The target is the archaeal large ribosomal subunit protein eL18: MQHRAPTNPELADTIGFLKRKGRQTQTPLWTAVADYLGKSRRSRVVLNLGQVSRHASEGDTVVVPGKVLSSGDPAPKLTIAAFKFSPRALLKVEKAGGRCIPISRLVEENPSGTKVKLLR

The starting binder is an antibody Fv: VH: EVQLLESGGGLVQPGGSLRLSCAASGFFFHYSSMSWVRQAPGKGLEWVSSILYEGDNTYYADSVKGRFTISRDNSKNTLYLQMNSLRAEDTAVYYCAREPDLSVRAPTGMDVWGQGTTVTVSS VL: QAVLTQPASLSASPGASASLTCTLRSGISVGGYSIYWYQQKPGSPPQYLLRYKSDSNKQQGSGVPSRFSGSKDASANAGILLISGLQSEDEADYYCMIVHSSSVVFGGGTKLTVL

Backbone model:
């Protein structure tokens, strides 16, 4: 009897998209992001803005292969791509002059992954 | 590739109604905020409405508040604009557009536009 | 009292540079806004060119040549679209846009003629 996984179709589609794009553009970064997203639920990346900011400088583009939560302050003017954001994380990044986008949008904007930091 | 295709335009008399649709493909529609922007003949761009991703938040230009309703069906990858109480000044090409940034507070800029559908409001 | 003001027209020669301005009204400061730029050719939808907030917070649209760039002139309270090495296909209408007070606001547009 197959059990329905509640959010797996969206996650699975994202993982498939990243693996396909990593192959098409010969960009190992997208494959690495897909692999982190494909880990078990307990091993998935969850980072607060303070943790992101400890590894990012003003104006950086970062990808978090998981969820971004709102504790701490973001570095100014970040572009943060993630699978999911808390509503307060979105607000804090915007107020600091930054942007939040889905991971798929980062791939569209920067297929080669140039100057993208993978945070985990 | 990312594509947006509007439909539902036509000729309608003042006071009438139309429903515009925008079919989206090539991206994860539910992760996007979406907009309608119009352009009257020979005129500039005028924002009409936005609906944010995770979409209870809708925004309207003052010129259309109370008459137009933006909505979306994520299962069909489709954006809608219900236009009621149409006026001659609503005559325009209506564009569907994607907003790439995630926000829960306000619309953002647009990066992908459809080809437009024409609405003519005339007696 | 328009929120954004653009000159109605601008002419420049092929190979030269054009500097298109987008002036914010008194009382709001260009420094706090991302300035979005769009190109529209006759009979076609607008196309996204770029967004500029600062040198560390900007984004080029997909497939948009690097000869298109954004900047700001704080003393003029204006966003700037610079097009260098003008080509005949750059002849178009250009719109700036900001998000202000939870509303999307476009400038009136500039018709660029390449002679």
């Amino acid at each position: 009897m197959q059990h329905r996984a509640p959010t797996n179709p969206e996650l699975a589609d994202t993982i498939g998209f990243l693996k396909r794009k990593g192959r098409q553009t010969q960009t190992p970064l997208w494959t690495a992001v897909a692999d982190y997203l494909g880990k078990s639920r307990r091993s998935r990346v969850v980072l607060n803005l303070g943790q992101v900011s400890r590894h990012a400088s003003e104006g950086d583009t970062v990808v978090v292969p998981g969820k971004v939560l709102s504790s701490g302050d973001p570095a100014p003017k970040l572009t943060i791509a993630a699978f999911k954001f808390s509503p307060r994380a979105l607000l804090k990044v915007e107020k600091a002059g930054g942007r939040c986008i889905p991971i798929s949008r980062l791939v569209e904007e920067n297929p080669s992954g140039t100057k993208v930091k993978l945070l985990r | 590739e990312v594509q947006l295709l509007e439909s539902g335009g036509g000729l309608v008399q003042p006071g009438g109604s139309l429903r515009l649709s925008c079919a989206a493909s090539g991206f994860f529609f539910h992760y996007s905020s979406m907009s309608w922007v119009r352009q009257a003949p020979g005129k500039g761009l005028e924002w009409v409405s936005s609906i944010l991703y995770e979409g209870d938040n809708t925004y309207y230009a003052d010129s259309v508040k109370g008459r137009f309703t933006i909505s979306r069906d994520n299962s069909k990858n489709t954006l809608y604009l219900q236009m009621n109480s149409l006026r001659a000044e609503d005559t325009a090409v209506y564009y569907c557009a994607r907003e790439p940034d995630l926000s829960v507070r306000a619309p953002t800029g647009m990066d992908v536009w459809g080809q437009g559908t024409t609405v003519t409001v005339s007696s | 009292q328009a929120v954004l003001t653009q000159p109605a027209s601008l002419s420049a020669s092929p190979g030269a540079s054009a500097s298109l301005t987008c002036t914010l009204r008194s009382g709001i400061s260009v420094g706090g806004y991302s300035i979005y730029w769009y190109q529209q050719k006759p009979g076609s939808p607008p196309q996204y060119l770029l967004r500029y907030k600062s040198d560390s917070n900007k984004q080029q649209g997909s497939g948009v040549p690097s000869r298109f760039s954004g900047s700001k002139d704080a003393s003029a309270n204006a966003g700037i679209l610079l097009i260098s090495g003008l080509q005949s296909e750059d002849e178009a209408d250009y719109y700036c846009m900001i998000v202000h007070s939870s509303s999307v606001v476009f400038g009136g547009g500039t018709k660029l003629t390449v002679l």

Numbering runs sequentially along each chain rather than by an antibody scheme. Binder residues are marked heavy or light, and unmarked residues belong to the target. Whether an edit strengthens, weakens or preserves binding is judged by computation, and the structures too are computed rather than measured.

The site spans helices, strands and loops. Heavy L102, in CDR-H3, lies against a hydrophobic patch of F85, L90, C100, I101 and P102. Around it are the charged E94, R99, R105 and E108. CDR-H1 reaches the helix carrying E10, D13 and F17, while CDR-L2 meets the loop residues K77 and G97.

## Variant 1: heavy 31, 33 and 100

As far as binding goes, heavy Y31F, S33N and P100N together are predicted to be beneficial. Heavy Y31 touches only P102, whereas phenylalanine also reaches F83 and F85, perhaps because a ring without a hydroxyl suits this nonpolar surface. Heavy 33 makes no lasting contact either way. Heavy N100 keeps proline's backbone hydrogen bond to R105 but not its packing. R105 also trades a hydrogen bond with heavy S32 for one with the heavy E99 backbone and a salt bridge to heavy D111. No edit can be credited alone, and all three enter the current lead.

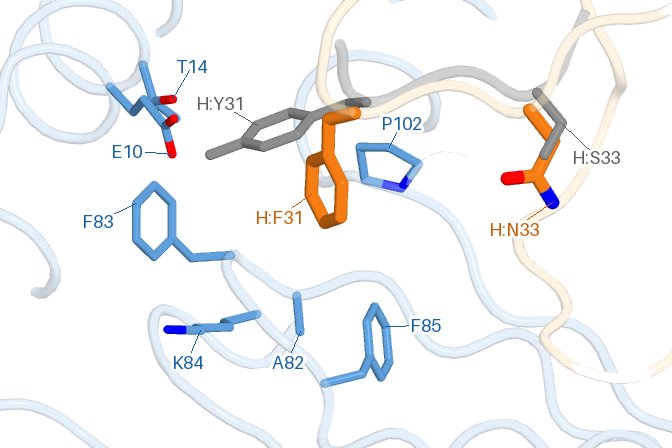
Heavy Y31F and S33N near F83, F85 and P102, with old side chains gray, new ones orange and target residues blue. Throughout, dashed lines are the polar contacts of just the one model drawn; the text counts only contacts that most of the models share.

## Variant 2: heavy 100

If the binder undergoes heavy N100I, its complex is expected to form about as readily. Both residues hydrogen-bond to R105 through the backbone, which may explain why the side chain matters little here. The current lead keeps asparagine.

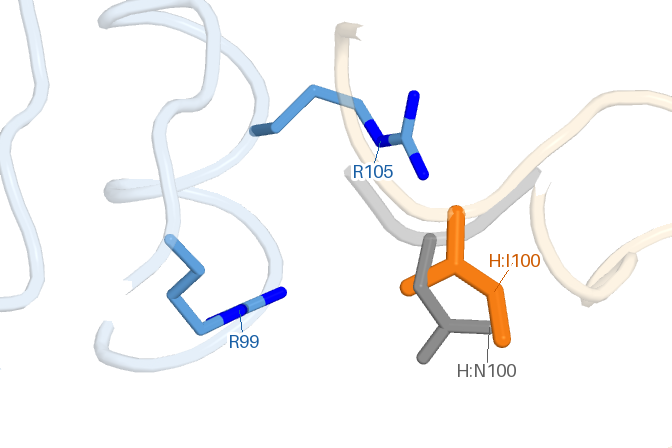
Heavy N100I beside the target's R99 and R105.

## Variant 3: heavy 98 and 105

With heavy R98D and R105Q, interaction with the target is predicted to be strongly disfavoured. In the current lead, heavy R98 forms a salt bridge with E108, while heavy R105 forms one with E94 and rests on L91. The variant cannot be placed reliably, so its contacts are unknown. Removing two positive partners of target glutamates is a plausible cause, and neither edit is kept.

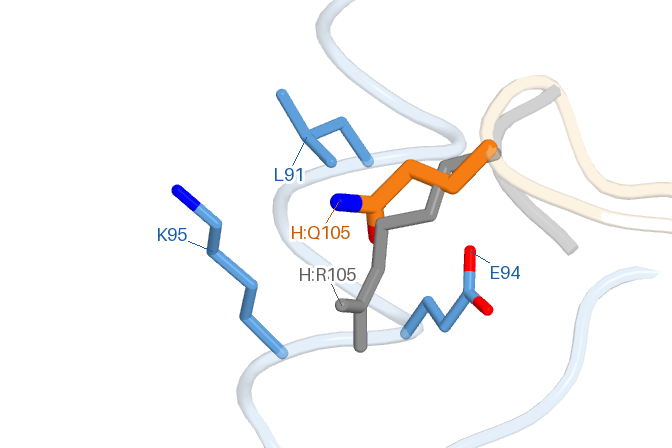
Heavy R105Q with L91, E94 and K95.

## Variant 4: heavy 104 and 105, light 57

With heavy V104P, heavy R105N and light N57D, affinity is estimated to be far below that of the current lead. Proline preserves valine's contacts with P87, L90 and L91. The short, neutral heavy N105, however, loses the E94 salt bridge and only grazes L91. Light D57 loses the hydrogen bond to the G97 backbone, and heavy L102 stops packing against C100. Any of these losses could contribute, and the edits are dropped.

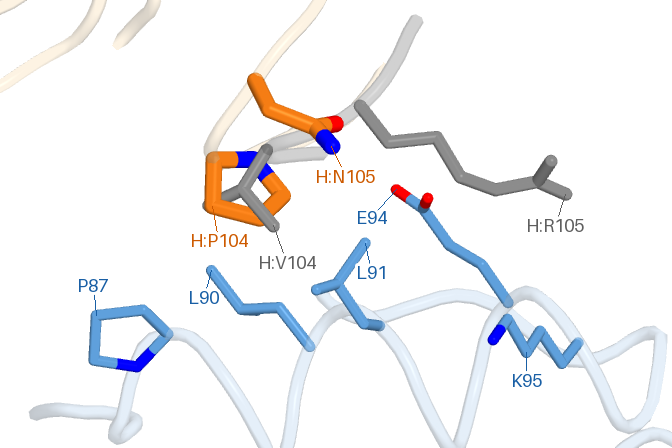
Heavy V104P and R105N near P87, L90, L91 and E94.

## Variant 5: light 57

There is reason to expect that light N57S makes binding stronger. Asparagine hydrogen-bonds to the G97 backbone, while serine has no consistent contact in this model, so the contacts do not explain the gain. Serine joins the current lead.

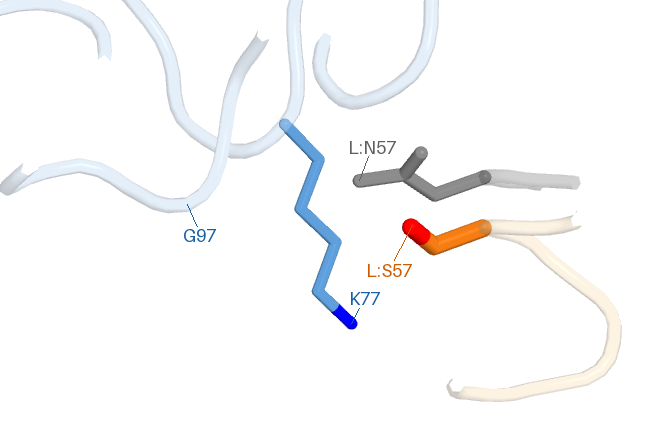
Light N57S near K77 and G97.

## Variant 6: heavy 99, 102 and 111

Heavy E99G, L102W and D111S greatly weaken predicted affinity. Beforehand, heavy L102 sits on the hydrophobic patch and pairs its backbone with that of C100, while heavy E99 and D111 both engage the target's R105. No dependable bound structure emerges afterwards. Tryptophan may be too bulky, glycine may loosen the loop, and serine cannot form a salt bridge. The current lead stands.

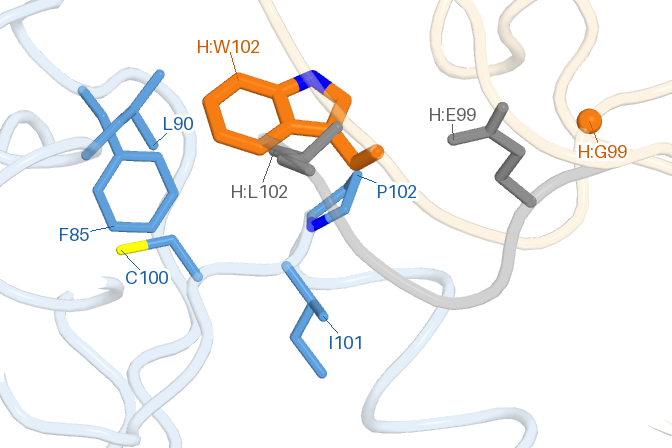
Heavy L102W and E99G with F85, L90, C100, I101 and P102.

## Variant 7: heavy 31, 99 and 101

For binding, heavy F31I, E99Q and D101F are predicted to be very detrimental. Heavy I31 retains P102 but loses F83 and F85, suggesting that it lacks the ring's reach. Heavy Q99 preserves the backbone bond to R105. Heavy F101 still lies against R99, without aspartate's salt bridge. Although heavy L102 gains contact with L90, the set is discarded.

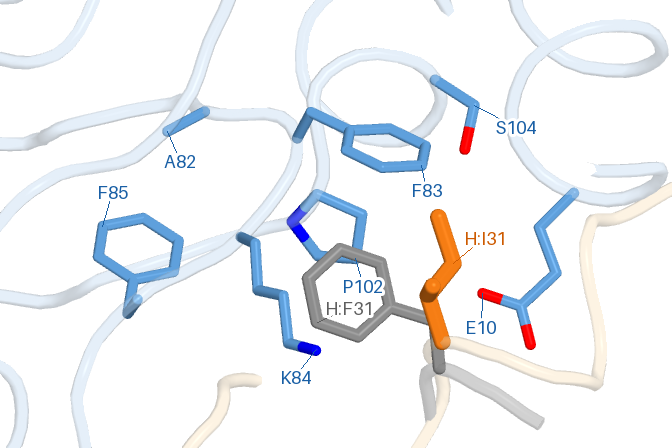
Heavy F31I near F83, F85 and P102.

## Variant 8: heavy 102

If the binder takes on heavy L102I, the complex is expected to form far less readily. Isoleucine keeps the backbone bond to C100 and the contacts with F85, I101 and P102, but exchanges packing against C100 for L90. That modest change hardly accounts for so large a penalty. Branching closer to the backbone may fit this patch poorly. Leucine stays.

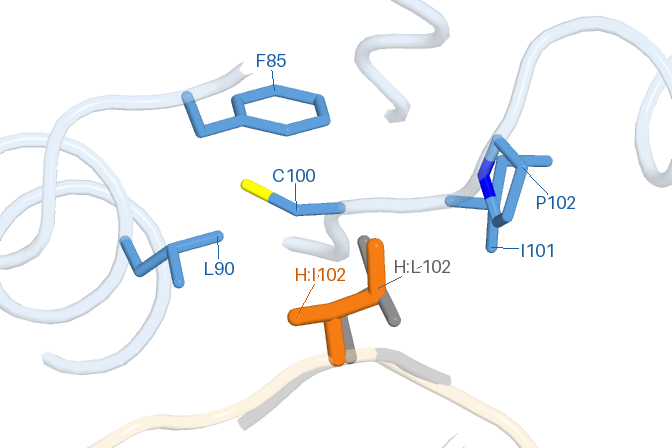
Heavy L102I among F85, L90, C100, I101 and P102.

## Variant 9: heavy 30

Under heavy H30Y, the modelled interaction is essentially unaffected. Both rings lie against E10, and tyrosine gives up histidine's hydrogen bond to it, apparently at little net cost. The current lead retains histidine.

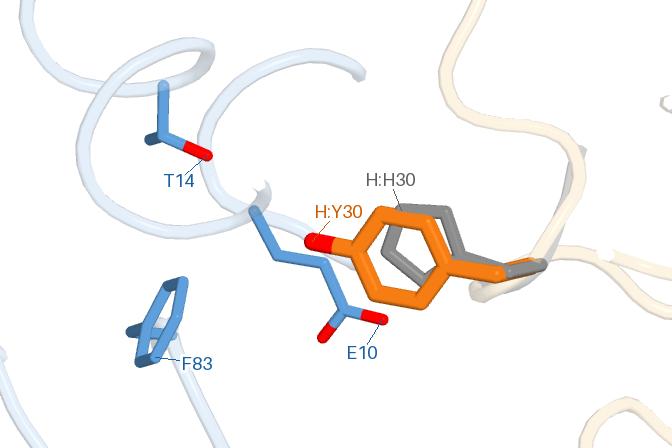
Heavy H30Y with E10, T14 and F83.

## Variant 10: heavy 57

The heavy N57Y variant's affinity is estimated to be lower than that of the current lead. Neither residue at this CDR-H2 position stays in touch with the target, so the contacts offer no explanation. The edit is left behind.

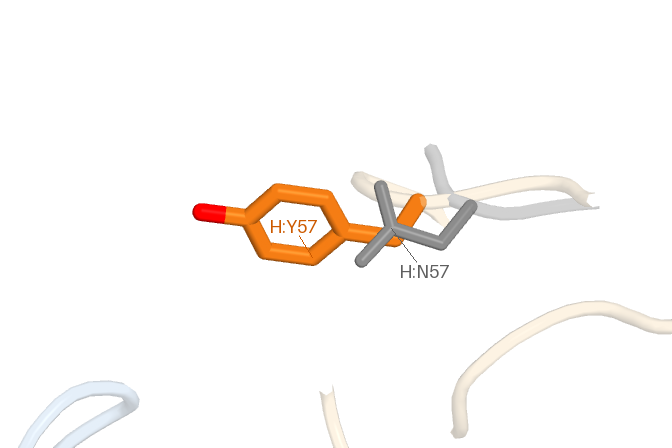
Heavy N57Y, with no target residue near enough to draw.

## Variant 11: heavy 52, light 53

There is reason to expect that heavy L52Y with light K53R strengthens binding. Neither original residue makes a persistent contact. Tyrosine now reaches L90, plausibly extending the covered hydrophobic surface, while arginine just brushes G97. Their contributions cannot be separated, and both enter the current lead.

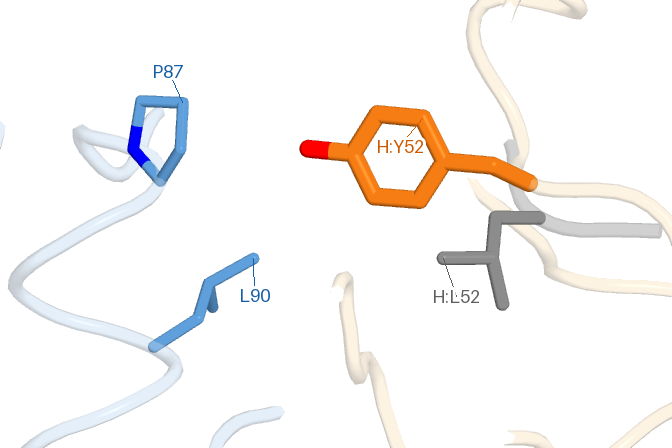
Heavy L52Y near P87 and L90.

## Variant 12: heavy 30, 101 and 103

Heavy H30Y, D101G and S103R improve predicted affinity. Heavy Y30 keeps histidine's packing against E10 and adds hydrogen bonds to T14 and the E10 backbone. Heavy R103 replaces serine's hydrogen bond to E94 with packing and a salt bridge. Heavy G101 surrenders the R99 salt bridge and only skims the target, but heavy N100 gains a hydrogen bond to R99. Heavy D111 also comes near the like-charged E109.

All three edits are carried forward. Heavy H30Y alone is neutral in variant 9, so the gain probably involves the other edits or the changed background.

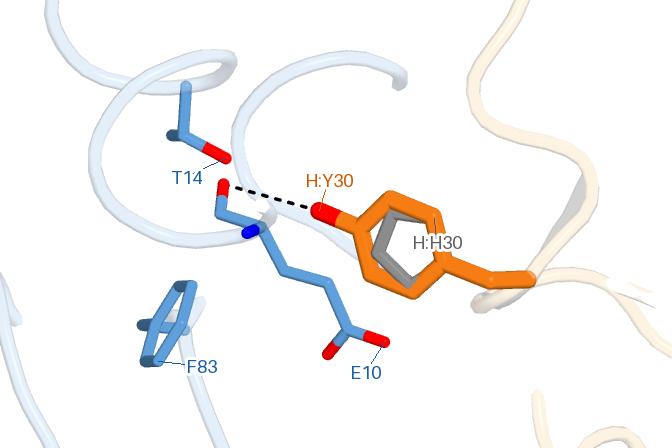
Heavy H30Y alongside E10, T14 and F83.

## Variant 13: heavy 28, 30 and 103

As far as binding goes, heavy F28L, Y30K and R103S are predicted to be highly detrimental. Heavy L28 keeps F17 and S104 but loses the ring's contacts with D13 and T14. Heavy K30 swaps tyrosine's hydrogen bonds for a salt bridge to D13, and heavy S103 returns to a simple hydrogen bond with E94. Heavy F31 also leaves F85 and meets E10. The new charge pair seems unable to offset these losses, and the current lead is unchanged.

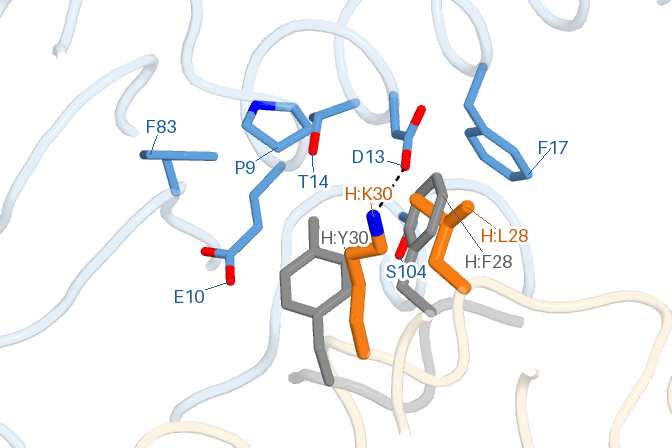
Heavy F28L and Y30K near E10, D13, T14, F17 and S104.

## Variant 14: heavy 101

With heavy G101I, the complex is expected to form much less readily. Isoleucine packs against the target's R99 and I101, where glycine makes little contact. Elsewhere, heavy N100 loses its backbone bond to R99, heavy F31 loses F85, and heavy Y30 switches a hydrogen bond from T14 to D13. Bulk here may unsettle neighbouring contacts more than a new salt bridge between heavy E54 and K84 can repay. Glycine stays.

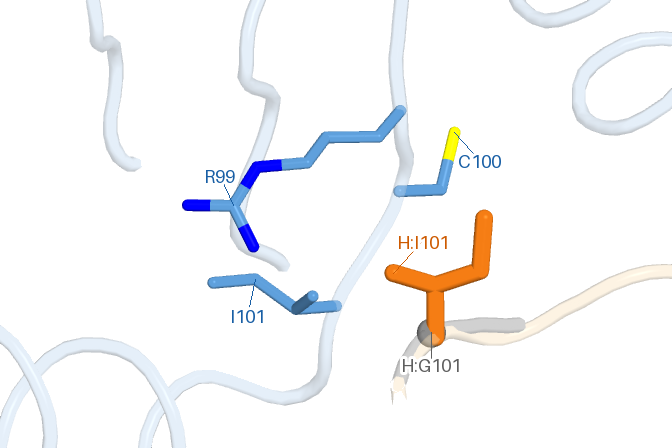
Heavy G101I beside the target's R99, C100 and I101.

## Variant 15: heavy 99 and 103, light 57

Under heavy E99Y, heavy R103Q and light S57F, the computed interaction is strongly disfavoured. Heavy Y99 loses the backbone bond to R105. Heavy Q103 touches L90, E94 and C100 but lacks the charge for a salt bridge. Light S57, which by now contacts K77 and hydrogen-bonds to the G97 backbone, gives way to a ring lying on K95, A96 and G97.

The binder also shifts. Heavy S32 gains a hydrogen bond to R105, but heavy F31 loses F85, heavy Y52 loses L90, and heavy N100 loses a hydrogen bond to R99. None of these edits is kept.

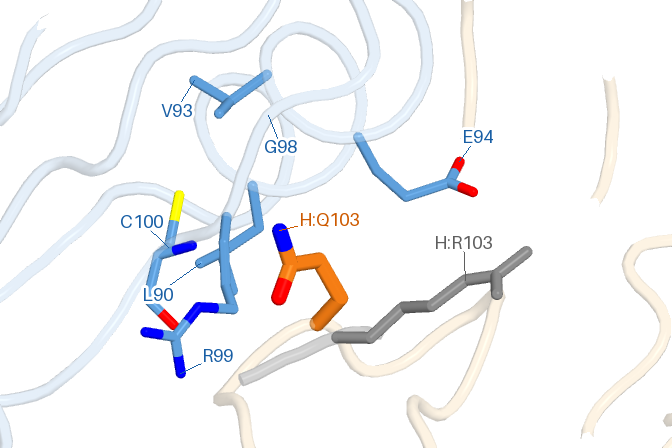
Heavy R103Q near L90, E94 and C100.

## The resulting design

Variant 12 is the best overall, with a confidently modelled interface and far better predicted binding than the start. It carries heavy H30Y, Y31F, S33N, L52Y, P100N, D101G and S103R, plus light K53R and N57S.

Its sequence is: VH: EVQLLESGGGLVQPGGSLRLSCAASGFFFYFSNMSWVRQAPGKGLEWVSSIYYEGDNTYYADSVKGRFTISRDNSKNTLYLQMNSLRAEDTAVYYCARENGLRVRAPTGMDVWGQGTTVTVSS VL: QAVLTQPASLSASPGASASLTCTLRSGISVGGYSIYWYQQKPGSPPQYLLRYRSDSSKQQGSGVPSRFSGSKDASANAGILLISGLQSEDEADYYCMIVHSSSVVFGGGTKLTVL

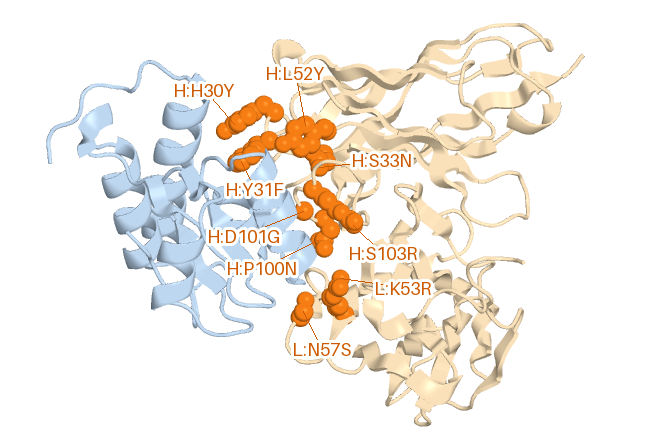
The whole final complex, with the target pale blue, the binder pale orange and side chains that differ from the start as orange spheres.

The predictions favour a hydrophobic centre built on leucine at heavy 102, its backbone bonded to C100. Around it, the best design places heavy F31 on F83, F85 and P102, heavy Y52 on L90, and heavy V104 on P87, L90 and L91. Aromatic rings at heavy 28 and 30 cover the helix from E10 to F17.

At the rim, the favoured arrangement matches charges: heavy R103 with E94, heavy R98 with E108, and heavy D111 with the target's R105, which also bonds to the backbone of heavy 99 and 100. Small residues suit heavy 101 and light 57. Many of these preferences rest on grouped edits and remain tentative.

The clearest things to avoid, each predicted to hurt on its own, are isoleucine at heavy 101 or 102 and tyrosine at heavy 57. Combinations that remove the CDR-H1 rings or the CDR-H3 arginines also fare poorly in the predictions, even when they add contacts elsewhere.